Engineer: The target is a DUF2383 domain-containing protein from Dictyostelium: MLSSMVGSQKEFSNSLRELLELDYDAVEAYKTSIDRIRDPESKEMITGFMRDHENHIKELTDIFKKHNMDCPQGPTSKQWLTKGKVVLSNIIGDDGILSAMHSNEEETTKAYETLVNREDIWEDSEDFLRRGLEDEKRHKTGIEERRKVLKEKH

The starting minibinder is: QNDRVSKRTIEELKELLENLKKEPDTERMIETLQKIIDIAEDPNYDEKSRKELYKLIYELIDLIEEYQ

The predicted pose of the binder on its target:
Amino acid sequence: MLSSMVGSQKEFSNSLRELLELDYDAVEAYKTSIDRIRDPESKEMITGFMRDHENHIKELTDIFKKHNMDCPQGPTSKQWLTKGKVVLSNIIGDDGILSAMHSNEEETTKAYETLVNREDIWEDSEDFLRRGLEDEKRHKTGIEERRKVLKEKH
Amino acid sequence: QNDRVSKRTIEELKELLENLKKEPDTERMIETLQKIIDIAEDPNYDEKSRKELYKLIYELIDLIEEYQ
């Protein structure tokens, strides 16, 4: 929580709670995208990405449980902004939807990257955070590659 | 007609607009989204309108990303 001290980082646990909320936001955005996307190969790809975020939620929840700490059970209060990008992009079509999901993955990637580099990182979360960051990078690359394929079919 | 933004989607866009109005420093996003809604509701919607609509949508997504 940046607001508790000027120029200080939030406690690692609070930043980790925010990450868990972002994974919940991601699942909801992927559900919205899966319902709307027409290209079967894109749908299959993003369904797999949604499952990765679901696994992140489970692992994060287990980490908090081991620390005897409460954790979020749902999306942020601003998930409407994350979903809003998908709603806007659906007007364009499949490429638009993939563009919105790429944007959402940028936010999640930054969060994982920030946490994996924390000096006060919990030792039992480090391996997960590194694997999660690699998942997010793979999601972005997969979306980028699929968008190139869709544009070439035009 | 069959390329038009649906009434359901227009309602979702207006909901997004109302949420943006509650947040600080969203004036450019509000302006852009209002243009999107105006085009989507324009009875003279045509191919030029569609191209402008897509351009504005990509601009708004970029603005939202910068805001986040």

Where do they meet?

Analyst: The binder's first and third helices lie against a largely helical stretch of the target, from Trp80 to Ile92, with target Arg36 and Lys78 nearby. All structures here are computed, so every effect on binding is a prediction, not a measurement.

Engineer: The first step puts histidine in place of the binder's Glu12 and phenylalanine in place of Leu20, Leu33 and Tyr58. On the target, Glu12 pairs with Arg36 and touches Val87, Leu20 meets Trp80, Leu33 grazes Leu88, and Tyr58 contacts Ile92 and hydrogen-bonds to Asp95. Weaker or stronger?

Analyst: Much weaker, the prediction suggests. His12 has only a hydrogen bond to target Arg36, Phe58 loses the Asp95 bond, and binder Leu16 leaves target Trp80 and Leu88. Any of these losses could contribute.

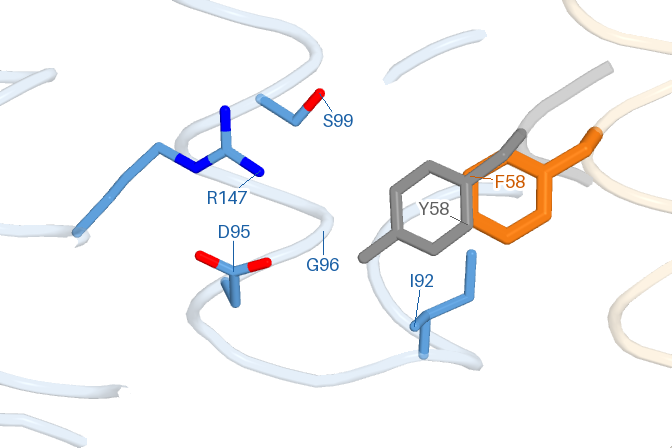
Phenylalanine in place of Tyr58 near target Ile92 and Asp95, with the old side chain gray, the new one orange and target residues blue. Here and below, any dashes link polar atoms that lie close in one sampled model; the description keeps to bonds found in a majority of the models.

Engineer: Is valine in place of Ile57, which rests against target Leu88, Ile91 and Ile92, a downgrade?

Analyst: No, a predicted lateral move, so the start remains the working design. Valine reaches the same residues, suggesting the extra carbon is dispensable.

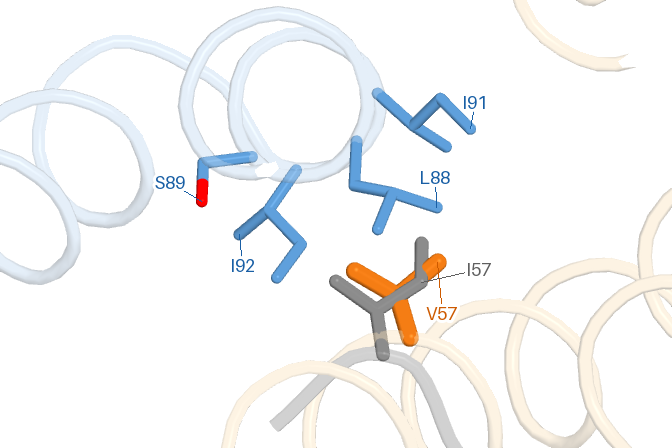
Valine in place of Ile57, with target Leu88, Ile91 and Ile92.

Engineer: Tyr54 lies against target Ile91 and Ile92. Will isoleucine in its place bind worse?

Analyst: No, about equally in the model, and it isn't kept. Ile54 holds only Ile92, but binder Arg50 gains a hydrogen bond to target Ile91's backbone, perhaps compensating.

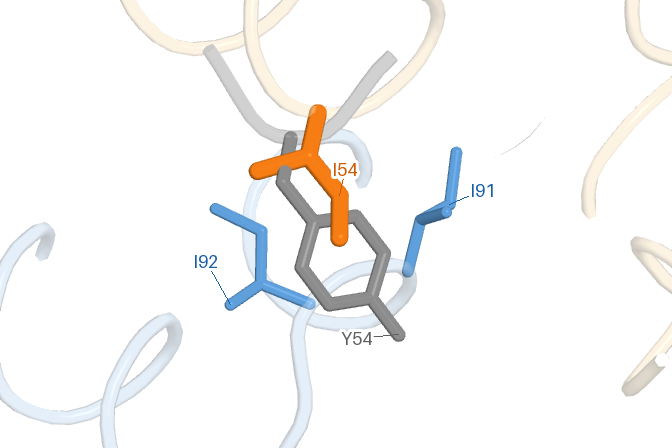
Isoleucine in place of Tyr54, beside target Ile91 and Ile92.

Engineer: Lys22 has no lasting target contact. Does arginine in its place help, or is it a liability?

Analyst: Neither; it's predicted to be neutral. Arginine keeps the charge and likewise finds no partner. Lysine stays.

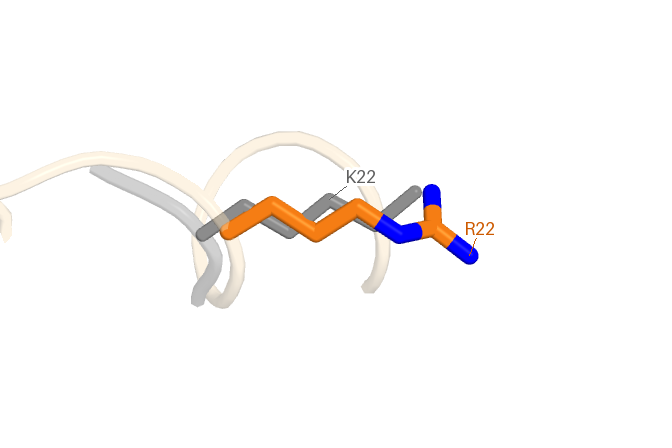
Arginine in place of Lys22, with no target residue close enough to draw.

Engineer: Take serine in place of Val5, phenylalanine in place of Leu16, and leucine in place of Tyr54 and Tyr58. Val5 and the tyrosines cover target Ile91 and Ile92, while Leu16 meets target Trp80, Gly84 and Leu88. Say whether this raises binding.

Analyst: It doesn't; predicted binding falls steeply. Phe16 adds target Leu81, but binder positions 5, 53 and 54 all leave Ile91, and Leu58 only brushes Ile92. Uncovering that hydrophobic patch is one plausible cause.

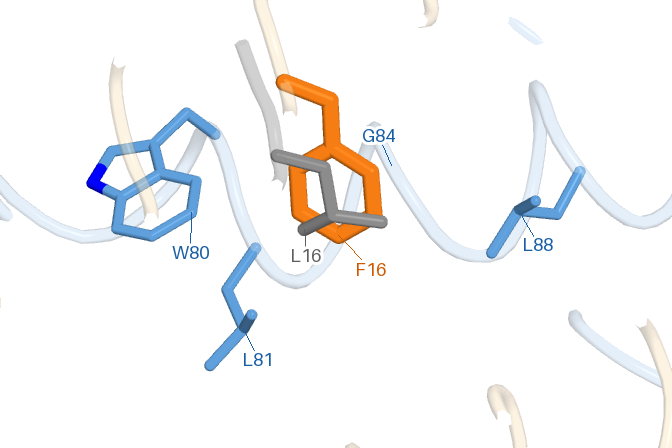
Phenylalanine in place of Leu16, with target Trp80, Leu81, Gly84 and Leu88.

Engineer: Ile36, on the binder's middle helix, grazes target Leu88. Does valine in its place make a weaker or stronger partner?

Analyst: Apparently neither, in the model. The contact stays marginal, so little seems at stake. Isoleucine remains.

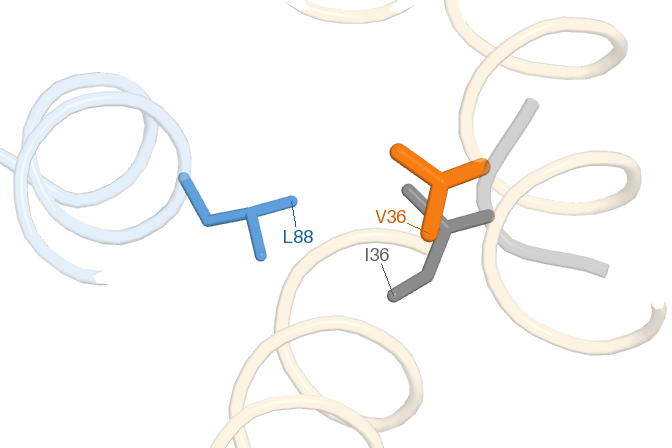
Valine in place of Ile36, near target Leu88.

Engineer: Thr9 sits against target Ile91. Should leucine in its place count as a downgrade?

Analyst: No, it's computed as essentially level and isn't adopted. Leu9 only skims target Val87, Asn90 and Ile91, while binder Leu13 picks up Ile91, possibly evening things out.

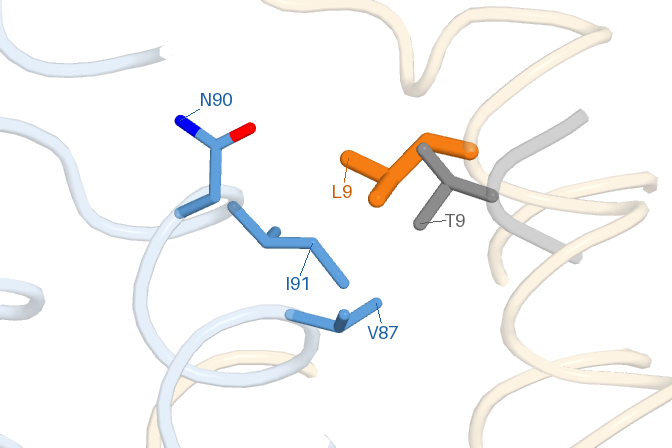
Leucine in place of Thr9, with target Val87, Asn90 and Ile91.

Engineer: Ile61, on the third helix, touches target Ser89. Will valine in its place bind worse?

Analyst: No, it's predicted to bind better, and this becomes the working design. Val61 lies against target Lys85 instead. Lysine's long hydrocarbon stem offers a nonpolar surface, which the smaller side chain may fit more comfortably.

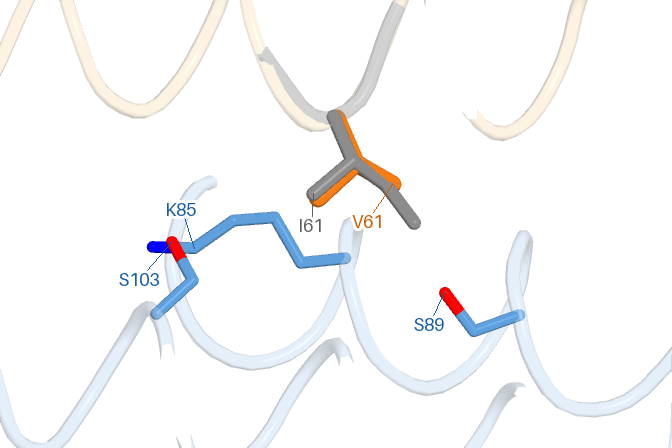
Valine in place of Ile61, with target Lys85, Ser89 and Ser103.

Engineer: Now glutamine in place of Arg8 and Val61, methionine in place of Tyr58, and histidine in place of Gln68. On the target, Arg8 is near like-charged Arg36, Val61 meets Lys85, Tyr58 meets Ile92, and Gln68 touches Leu81 and hydrogen-bonds to Lys85 and Glu107. Improvement or liability?

Analyst: A severe predicted liability. Gln61 hydrogen-bonds to target Ser89, but Met58 loses contact, His68 merely brushes target Ser3, and binder Glu23 loses its salt bridge to target Lys78. The blame can't be apportioned.

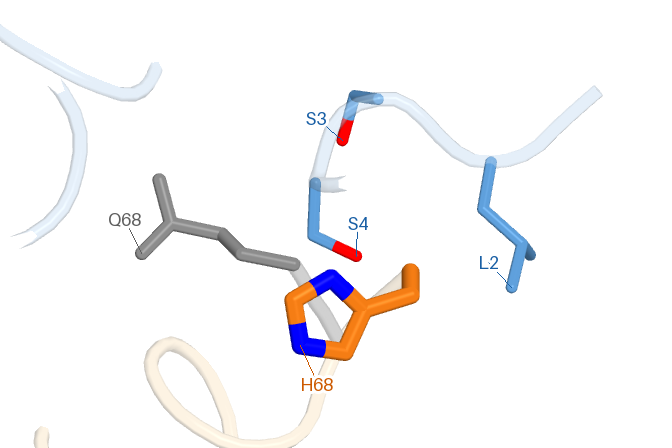
Histidine in place of Gln68 near target Leu2, Ser3 and Ser4, with the old binder laid onto the new pose.

Engineer: Consider lysine in place of Glu12, phenylalanine in place of Leu13 and Leu53, and alanine in place of Leu16. Together the originals cover target Trp80, Gly84, Val87, Leu88 and Ile91. Say whether binding rises.

Analyst: It doesn't; the prediction is far worse, with no reliable placement of the binder. Contacts therefore can't explain it, though a positive charge near target Arg36 and disrupted leucine packing are both suspects.

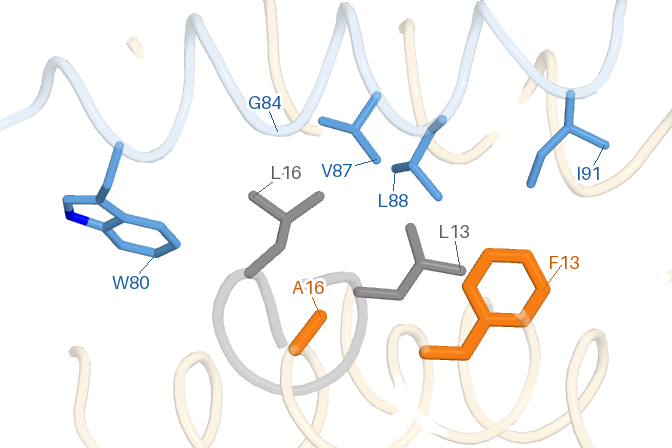
Phenylalanine in place of Leu13 and alanine in place of Leu16, with target Trp80, Val87 and Leu88.

Engineer: What about aspartate in place of Glu12, lysine in place of Tyr58, and isoleucine in place of Leu60 and Val61? These currently touch target Val87, Ile92, Leu88 and Lys85, respectively. Weaker or stronger?

Analyst: Weaker, it appears from the model. Asp12 forms a salt bridge with target Arg36 and both isoleucines keep their partners, but Lys58 leaves Ile92. That loss and undoing the favorable valine at 61 may both matter.

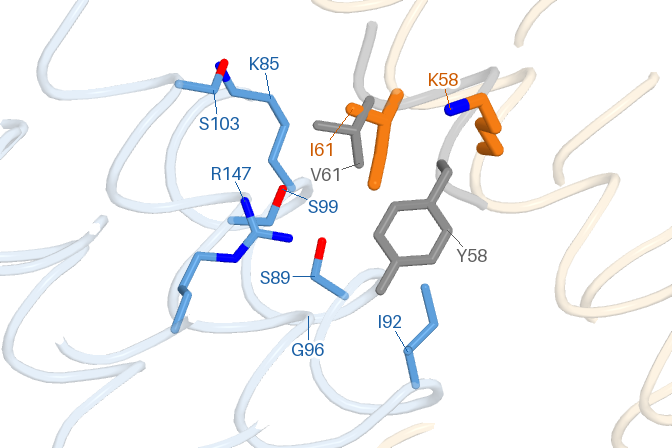
Isoleucine in place of Val61 and lysine in place of Tyr58, near target Lys85, Ser89 and Ile92.

Engineer: Next, glutamine in place of Glu12, asparagine in place of Leu13, arginine in place of Glu65 and alanine in place of Gln68. The first three touch target Val87, Leu88 and Ser103, and Gln68 bonds to target Lys85 and Glu107. A downgrade?

Analyst: Yes, a predicted downgrade. Asn13 trades Leu88 for packing and a backbone hydrogen bond at target Val87, and Ala68 cannot make glutamine's bonds. New hydrogen bonds from binder Thr9 to target Arg36 and Asn90 seemingly don't cover the losses.

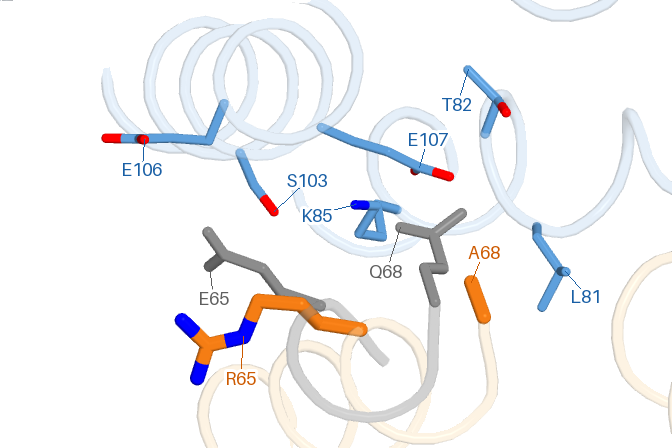
Alanine in place of Gln68 and arginine in place of Glu65, near target Lys85, Ser103 and Glu107.

Engineer: Take valine in place of Glu15 and Ile57, isoleucine in place of Tyr54, and alanine in place of Lys55. Glu15 and Lys55 have no regular partners; the others cover target Ile91 and Ile92, with Ile57 also on Leu88. Will it bind worse?

Analyst: No, better by prediction, and all four join Val61 in the working design. Val57 keeps its contacts, Ile54 just skims Ile92, binder Arg50 bonds to target Ile91's backbone, and binder Glu65 forms a salt bridge with target Lys85. Ile54 and Val57 are each neutral in the starting design, and Val15 and Ala55 stay off the target, so no single mutation earns the credit.

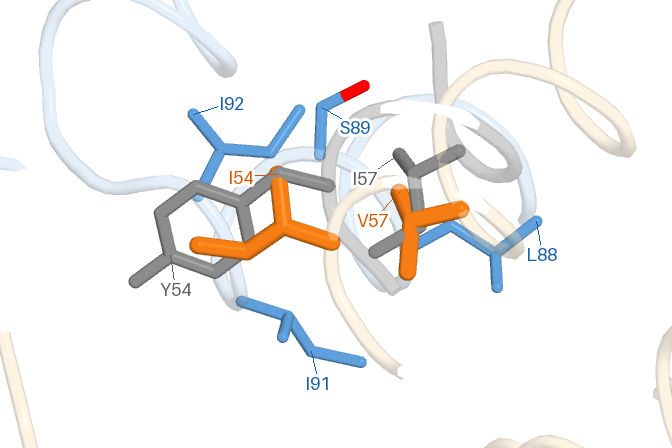
Valine in place of Ile57 and isoleucine in place of Tyr54, with target Leu88, Ile91 and Ile92.

Engineer: In this design Glu12 pairs with target Arg36 and touches Val87. Is leucine in its place an improvement or a liability?

Analyst: A major liability, as modelled. Leucine keeps Val87 but cannot pair with Arg36, and binder Arg8 also loses its salt bridge to target Asp35. This lone mutation suggests the acid supports a small charge network that hydrophobic contact can't replace.

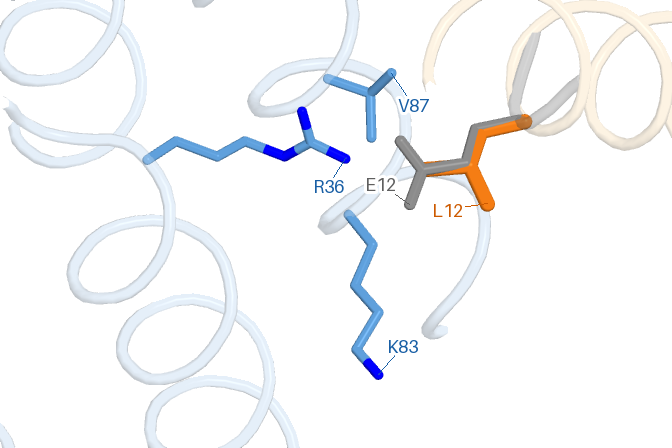
Leucine in place of Glu12, with target Arg36, Lys83 and Val87.

Engineer: Now glutamate in place of Arg8, aspartate in place of Leu33, tyrosine in place of Leu60 and lysine in place of Tyr67. Arg8 pairs with target Asp35, Leu33 grazes and Leu60 contacts target Leu88, and Tyr67 meets target Leu81. Say whether binding rises.

Analyst: It doesn't; predicted binding drops. Glu8 and Asp33 find no partners, Lys67 scarcely reaches Leu81, and although Tyr60 keeps Leu88, binder Leu16 loses it. The missing salt bridge and thinner packing probably share the cost.

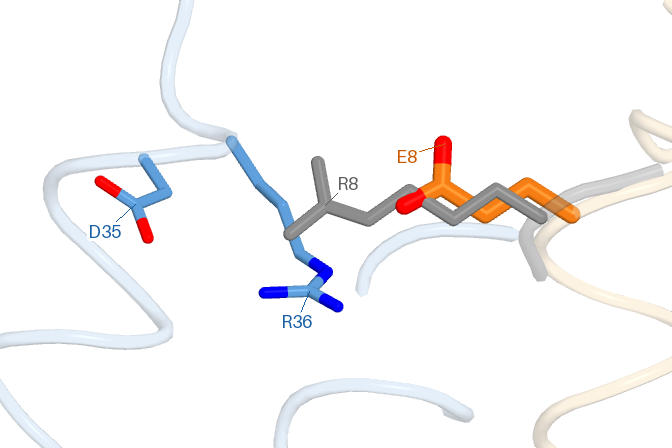
Glutamate in place of Arg8, near target Asp35 and Arg36.

Engineer: Gln34, on the middle helix, has no sustained target contact. With glutamate in its place, weaker or stronger?

Analyst: Apparently neither, by prediction. The new charge finds no target partner either, and glutamine stays.

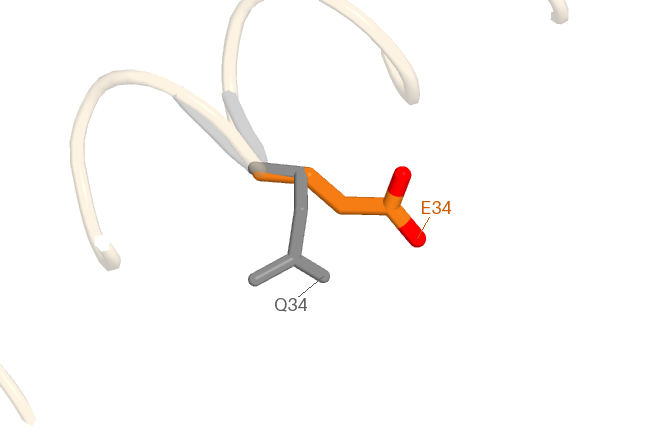
Glutamate in place of Gln34, with no target residue near enough to show.

Engineer: Which design comes out best overall?

Analyst: The one carrying Val15, Ile54, Ala55, Val57 and Val61, with a confidently modelled interface and better predicted binding than the start: QNDRVSKRTIEELKVLLENLKKEPDTERMIETLQKIIDIAEDPNYDEKSRKELIALVYELVDLIEEYQ

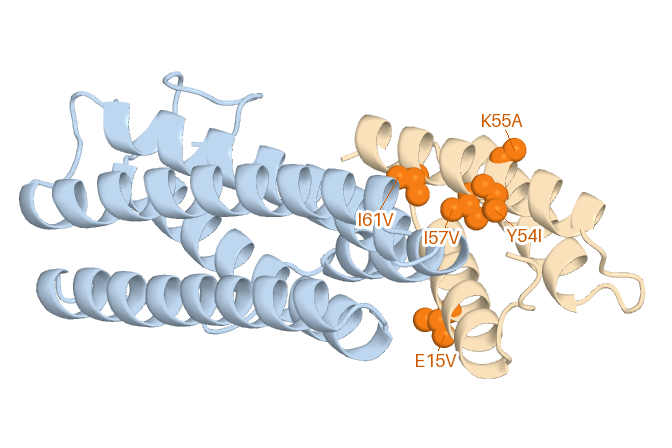
The final complex, with the target pale blue, the binder pale orange and side chains that differ from the start as orange spheres.

Engineer: So what does this target want from a binder?

Analyst: The predictions favor hydrophobic cover along its helix: binder Leu16 and Leu20 on target Trp80, Leu13 and Leu60 on Leu88, Leu53 and Val57 on Ile91, Tyr58 on Ile92, and Ile64 and Tyr67 on Leu81. Valine is preferred at binder position 61, against target Lys85, and suffices at 57.

Around that core they favor complementary charges: binder Glu12 with target Arg36, Arg8 with Asp35, Glu23 with Lys78 and Glu65 with Lys85, which binder Gln68 also hydrogen-bonds.

They argue most clearly against trading Glu12's charge for a hydrophobic side chain. Replacing Tyr58, Gln68 or the interface leucines also looks risky, though that evidence comes only from combined mutations.